The target is a bacterial polymerase beta nucleotidyltransferase domain-containing protein.

Target sequence: MMYQPLLKKLKDNFGDRLKTVVLFGSQARSKAVLNRDNDIFVVVDDLPQDPLKRLKQIRQTILYIPLQINFIAKTPEEVEHNLTPLLLEICVDGICLYGDEYFEHYRQRGLRALKQSGLKRKRVGKEWYWQFDEIPKKNWELTWEGFREFE

Starting binder sequence: MLYGLINRFLKVVKEKAPEFADEIKKIFEELLASTSVAEIIKVFKKLKKYMEKFKDNKELEKLLFAVLMHIPEYVNHFYEEEDYKEVKKILNE

Backbone model:
């Protein structure tokens, strides 16, 4: 309900380039205090590589939406290439507002990779971070395919 | 996010390895003032050197490693994908 004007603007501007829209952060974690910031993750095809141009394009789309929004915008390729601490948080806590089939595909992969990694989520104030209980060997990687260590 | 983790790490440095606290604080000030990937890489390498210095203190070692894991996310948000991949690769060096 609250996010329908946002979704309409994003869909009107990007059309089928818009793959998913996901609410994350404090508003997604159900124990959120009433605050003005809404953390929104979007996956959009063919975004500018320059991060400032990318953010400007997204911001212009929603200029008159009466919400405080912090965007993280990625292309499908950028999502596929990188499983980051933020994407892990989104897999655990994210609420899909649009593109549920696309998002659920990645959520299931991310949650499985997280379990394989042994990473634990730690709280500091109102924030979270990821920490290994046992630091991996010298070389390691965490991808959407899973966690592995190698020489 | 990274800021809360940095503050927790600095607090533990002040408690358990205070001789490094001022230097490490300056390194984080450099990180927050960085305007290029090259500056971020310099900061990342400075921090990574502390992994050896803290290997006998598990709490410091785990926190520093967590910091090192989250710094590339900063690059991922504000710079290009190839820059992010470069910083991630250095974590394993």
């Amino acid at each position: 309900m609250m996010y329908q004007p946002l979704l309409k603007k994003l869909k009107d501007n990007f059309g089928d380039r818009l793959k998913t829209v996901v609410l994350f952060g404090s508003q997604a974690r159900s124990k959120a205090v009433l605050n003005r910031d809404n953390d929104i993750f979007v996956v959009v095809d063919d975004l500018p590589q320059d991060p400032l141009k990318r953010l400007k394009q997204i911001r212009q789309t929603i200029l008159y939406i009466p919400l405080q929004i912090n965007f993280i915008a990625k292309t499908p390729e950028e999502v596929e290439h990188n499983l980051t601490p933020l994407l892990l948080e989104i897999c655990v806590d994210g609420i899909c507002l649009y593109g549920d089939e696309y998002f659920e595909h990645y959520r299931q992969r991310g949650l499985r990779a997280l379990k394989q990694s042994g990473l634990k989520r730690k709280r500091v104030g109102k924030e979270w971070y990821w920490q290994f209980d046992e630091i991996p060997k010298k070389n390691w990687e965490l991808t959407w395919e899973g966690f592995r260590e190698f020489e | 996010m990274l800021y809360g983790l940095i503050n927790r790490f600095l607090k533990v440095v002040k408690e358990k390895a205070p001789e490094f606290a001022d230097e490490i604080k300056k390194i984080f000030e450099e990180l927050l003032a960085s305007t290029s990937v090259a500056e971020i890489i310099k900061v990342f390498k400075k921090l990574k050197k502390y992994m050896e210095k803290f290997k006998d203190n598990k709490e410091l070692e785990k926190l520093l490693f967590a910091v090192l894991m989250h710094i590339p996310e900063y690059v991922n948000h504000f710079y290009e994908e190839e820059d992010y991949k470069e910083v991630k690769k250095i974590l394993n060096e």

All structures and binding effects described here are predicted by computation, and none has been measured.

The mutant Y3R+L5F+A66R is strongly disfavored by the calculation. In the starting design, which serves as the reference, binder Y3 grazes target E127, L5 rests on target Y129, and A66 fits against target Y129 and Q131. The mutant has no reliable bound structure. Larger side chains at 5 and 66 may crowd Y129, but no edit can be blamed individually.

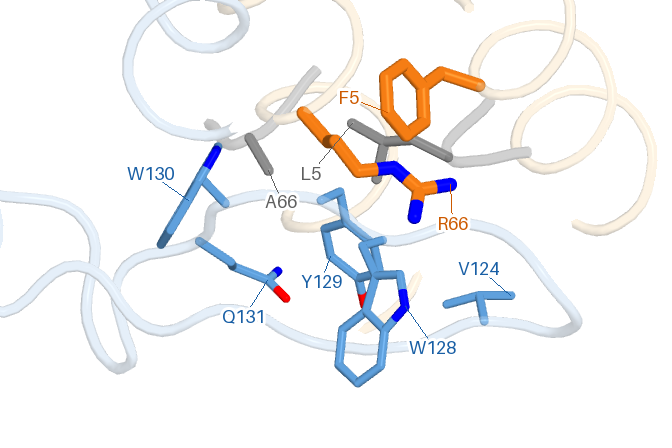
A66R and L5F near target Y129, W130 and Q131, with old side chains in gray, new ones in orange and target residues in blue. Dashes in these pictures mark polar contacts in a single prediction; some don't hold up in repeat predictions, and the text doesn't count them.

G4E underperforms in silico. The glycine, in the binder's first helix, makes a backbone hydrogen bond to target E127. Glutamate gives this up to lie against target V124, and binder R8 loses its hydrogen bond and packing with target Y129. A side chain here may disturb how the helix sits.

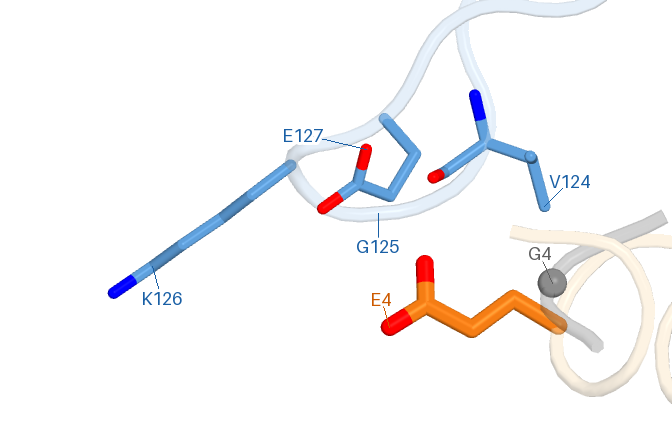
G4E beside target V124, G125, K126 and E127.

The calculation favors H77Q, which becomes the reference. Histidine and glutamine both lean on target I72 from the binder's fourth helix, and the one new contact is a distant hydrogen bond from binder N92 to target W140. The flexible amide may fit more easily than the ring, though the contacts do not explain the gain.

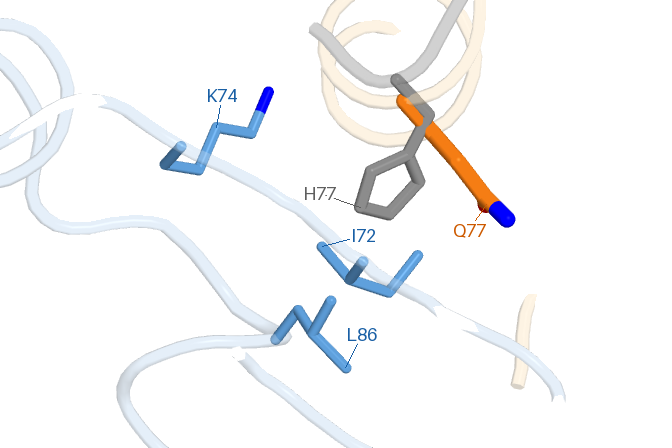
H77Q with target I72, K74 and L86.

On this new background, G4E is disfavored by the calculation. Position 4 again trades its backbone bond to target E127 for contact with V124, and binder R8 loses its bond to target Y129. Binder M1 also moves from target P85 and E89 toward E127.

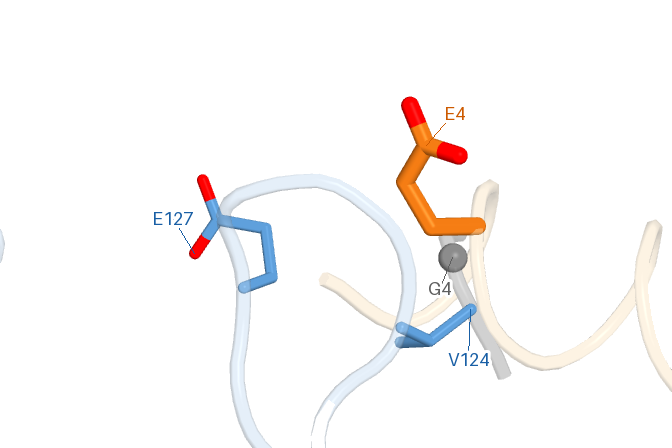
G4E next to target V124 and E127.

Y84N underperforms the reference in silico. The tyrosine, in the binder's fifth helix, covers target N82 and T84, whereas asparagine only brushes N82. Binder Q77 also leaves target I72, and binder E81 loses its hydrogen bond to target H81. The broad ring probably supplies surface that a short amide cannot.

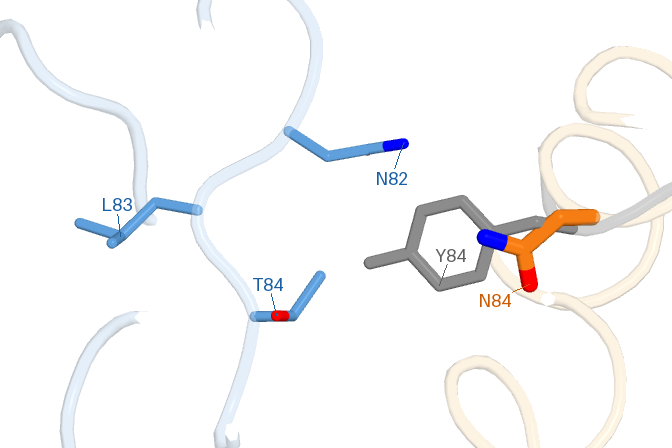
Y84N alongside target N82, L83 and T84.

With E73F, the mutant underperforms by a wide margin in silico. Binder E73, in the fourth helix, hydrogen-bonds to target T84 and the backbone of L86 while packing against L86. Phenylalanine keeps only the packing, and binder N76 loses its backbone bond to target K74. The site appears to need a hydrogen-bond acceptor, which a hydrocarbon ring lacks.

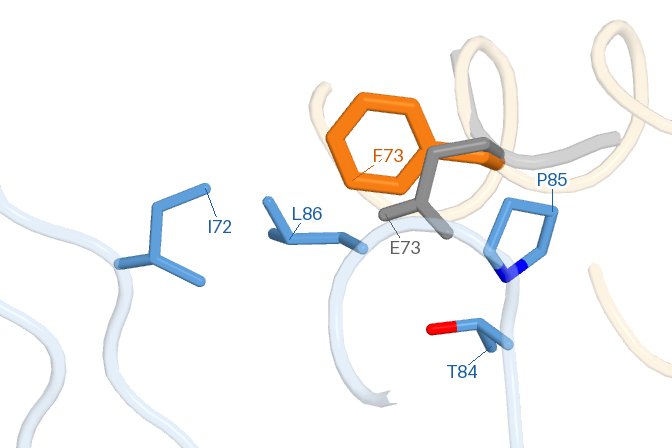
E73F among target I72, T84, P85 and L86.

G4A+M69I+E81D is disfavored by the calculation. Binder A4 touches target V124 and E127 but lacks glycine's backbone bond. In the fourth helix, M69 spans target L119, F132 and W140, while the shorter, branched isoleucine misses L119. Binder D81 preserves the hydrogen bonds to target H81 and N82 and eases the like-charge approach to E78, but no longer packs against H81. Any of these losses could contribute.

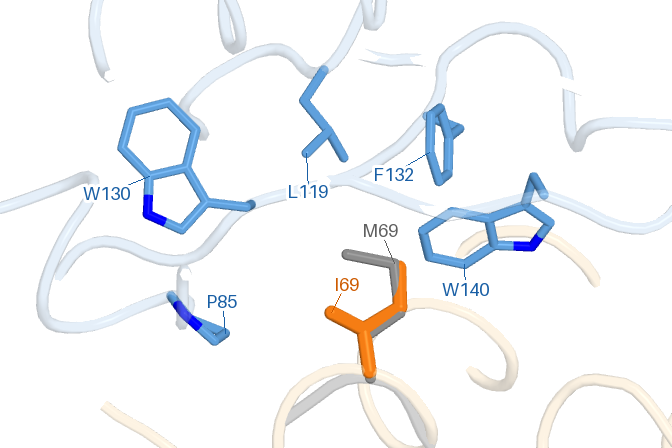
M69I with target L119, F132 and W140.

The calculation heavily disfavors E73R+Y79N+Y84A. The binder shifts on the target, and R73, lacking the glutamate's bonds to target T84 and L86, only skims L83, W140 and L142. Binder N79 loses the tyrosine's faint contact with target P51, and A84 gives up target N82 and T84. The result agrees with the single edits at 73 and 84, although the individual contributions are unresolved.

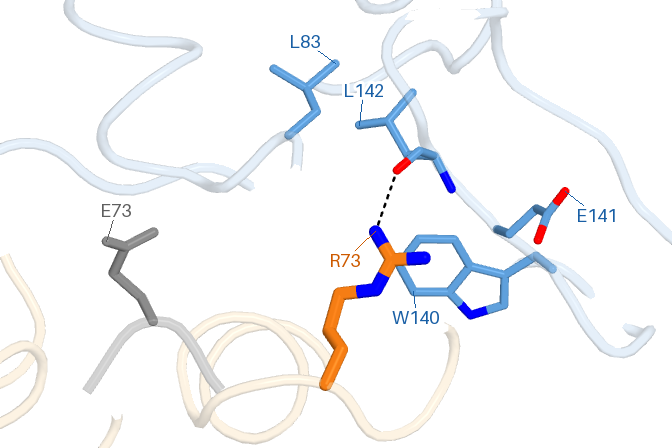
E73R near target L83, W140 and L142, with the old binder superposed on the new pose.

L2K+A66S+E73D outperforms in silico and is carried forward as the reference. Binder L2 has no stable target contact, but lysine lies along target E127 and hydrogen-bonds to the W128 backbone. Serine at 66 stays against target Y129 and exchanges alanine's contact with Q131 for a bond to the W130 backbone. Aspartate at 73 loses the bond to target T84, but keeps the one to the L86 backbone and packs on P85 and L86. Binder Y3 and L5 also gain backbone bonds to target E127. The added bonds to the target's strand plausibly help, though the credit cannot be divided.

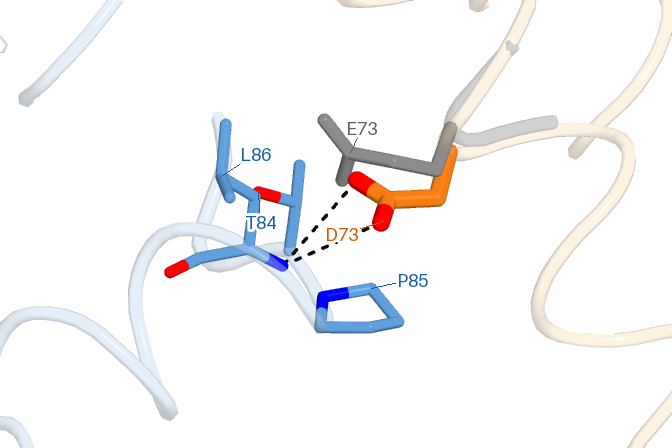
E73D beside target T84, P85 and L86.

G4E+R8Y+E61K underperforms this reference in silico. Binder E4 retains the backbone bond to target E127 and adds contacts along V124 to K126, but brings its negative charge close to E127. Tyrosine at 8 still touches target V124, without arginine's bonds to Y129 and the R123 backbone. Binder position 61 rests on target I135 with either charge. Repulsion and lost hydrogen bonds are both possible causes.

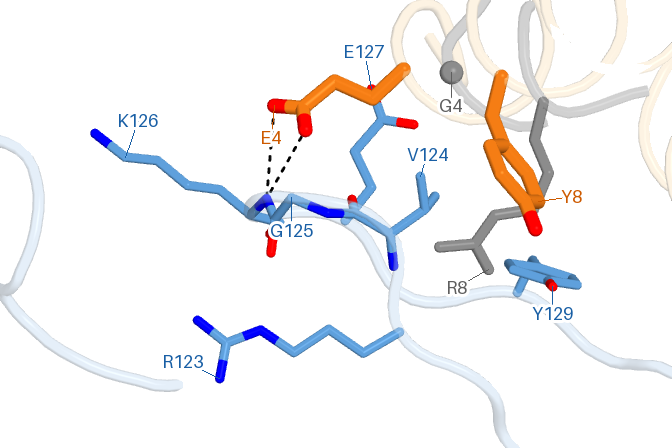
G4E and R8Y with target R123, V124, E127 and Y129.

S66F+D73M+Y84L is sharply disfavored by the calculation, and no dependable complex emerges. The edits remove the groups through which binder S66 and D73 can bond to the backbones of target W130 and L86, along with the ring resting on target N82. Hydrophobic replacements presumably leave these polar partners unsatisfied, and phenylalanine may be too large for position 66.

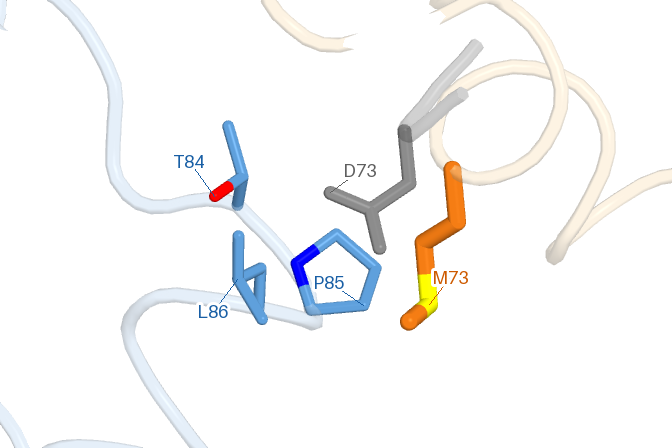
D73M near target T84, P85 and L86.

The mutant L5V+K62Y+S66Y also underperforms severely in silico, with no trustworthy placement on the target. In the reference, binder L5 and S66 both contact target Y129, while K62 lies along target Q131 and D133. Arginine, phenylalanine and tyrosine at 66 all accompany the loss of a credible complex, which suggests a tight space, although none is tested alone.

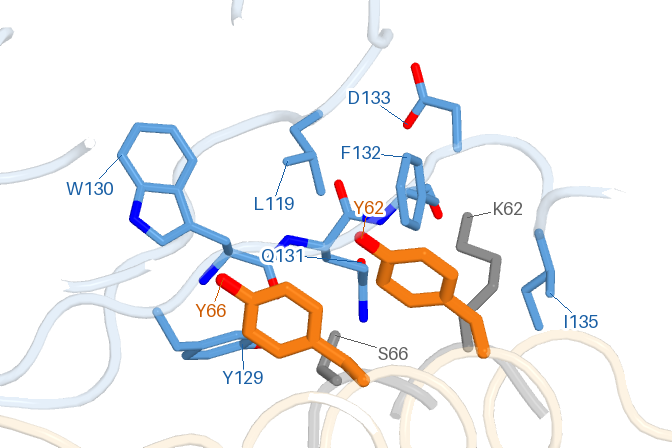
K62Y and S66Y near target Y129, W130, Q131 and D133, with the mutant superposed on the earlier design's pose.

Applied alone to the current reference, G4E is disfavored by the calculation. The glutamate keeps the backbone bond to target E127 and adds bonds to the G125 and K126 backbones. However, it sits near the like charge of E127, binder K2 stops packing there, and binder R8 loses its bonds to target R123 and Y129. New contacts at one position seem not to repay the disturbance around it.

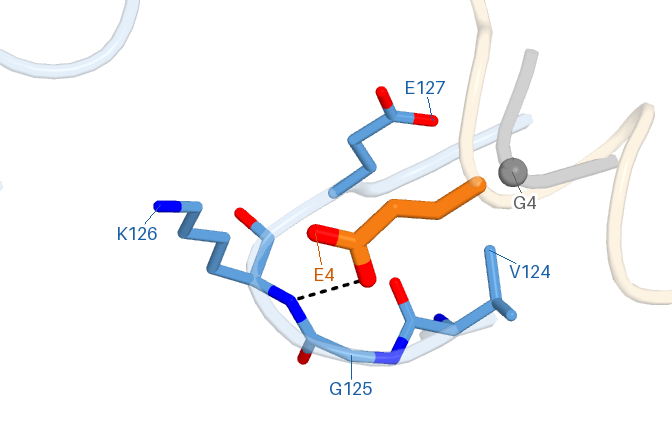
G4E against target V124, G125, K126 and E127.

Y3R+K85Q+L91I outperforms in silico and becomes the reference. Binder R3 keeps the tyrosine's backbone bond to target E127, and its positive charge may suit that acidic neighbor. In the fifth helix, Q85 hydrogen-bonds to target N82 where lysine has no lasting contact, and I91 packs against target W140, which leucine only grazes. Binder M69 also gains contact with W140, and binder E80 with target Q49 and D50. Since Y3R appears in both a disfavored and a favored combination, its own effect is unknown.

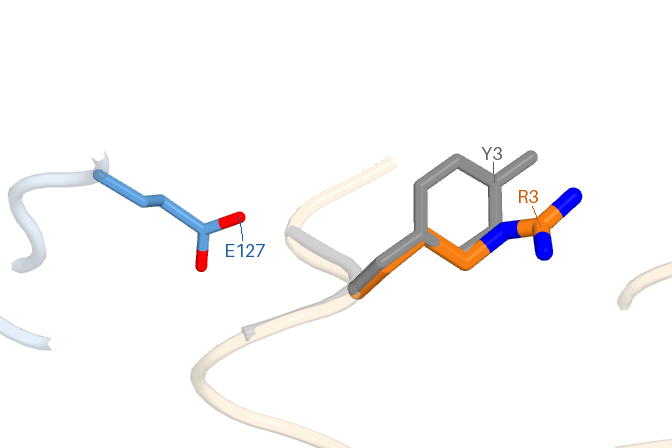
Y3R next to target E127.

L5M+R8F+F78A performs on a par with the reference in silico and is not retained. Binder M5 reproduces leucine's contacts with target E127 and Y129, and position 78 remains barely in reach of target P51. Binder F8 keeps target V124 but loses arginine's hydrogen bonds. Those bonds may be dispensable, or offset by a new salt bridge from binder K2 to target E89 and by binder L63 packing on target Y129.

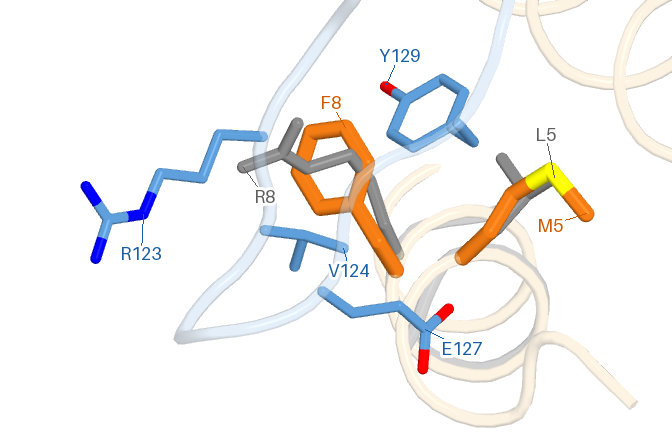
L5M and R8F with target R123, V124, E127 and Y129.

The best design overall carries L2K+Y3R+A66S+E73D+H77Q+K85Q+L91I. It far outperforms the starting design in silico, and its interface is predicted with confidence.

Final binder sequence: MKRGLINRFLKVVKEKAPEFADEIKKIFEELLASTSVAEIIKVFKKLKKYMEKFKDNKELEKLLFSVLMHIPDYVNQFYEEEDYQEVKKIINE

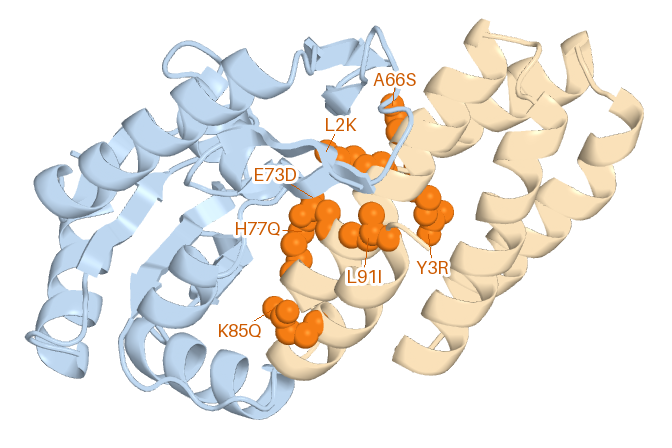
The final complex, with the target in pale blue, the binder in pale orange and side chains that differ from the start as orange spheres.

For this target, the predictions favor a binder that hydrogen-bonds to exposed backbone. Binder K2, S66 and H70 meet the backbones of target W128 and W130, and a carboxylate at 73 meets that of L86. The binder's own backbone at positions 3 to 5 engages target E127, with glycine preferred at 4. Hydrophobic packing comes from leucine or methionine at 5 against target Y129, and from F65, M69 and I91 around target W140, with M69 also reaching L119 and F132. Glutamine is favored over histidine at binder position 77, and tyrosine over asparagine at 84, where Y84 and Q85 both meet target N82. The predictions argue against glutamate at 4, phenylalanine at 73 and a short side chain at 84. On the weaker evidence of combined edits, they also discourage bulk at 66 and arginine or methionine at 73.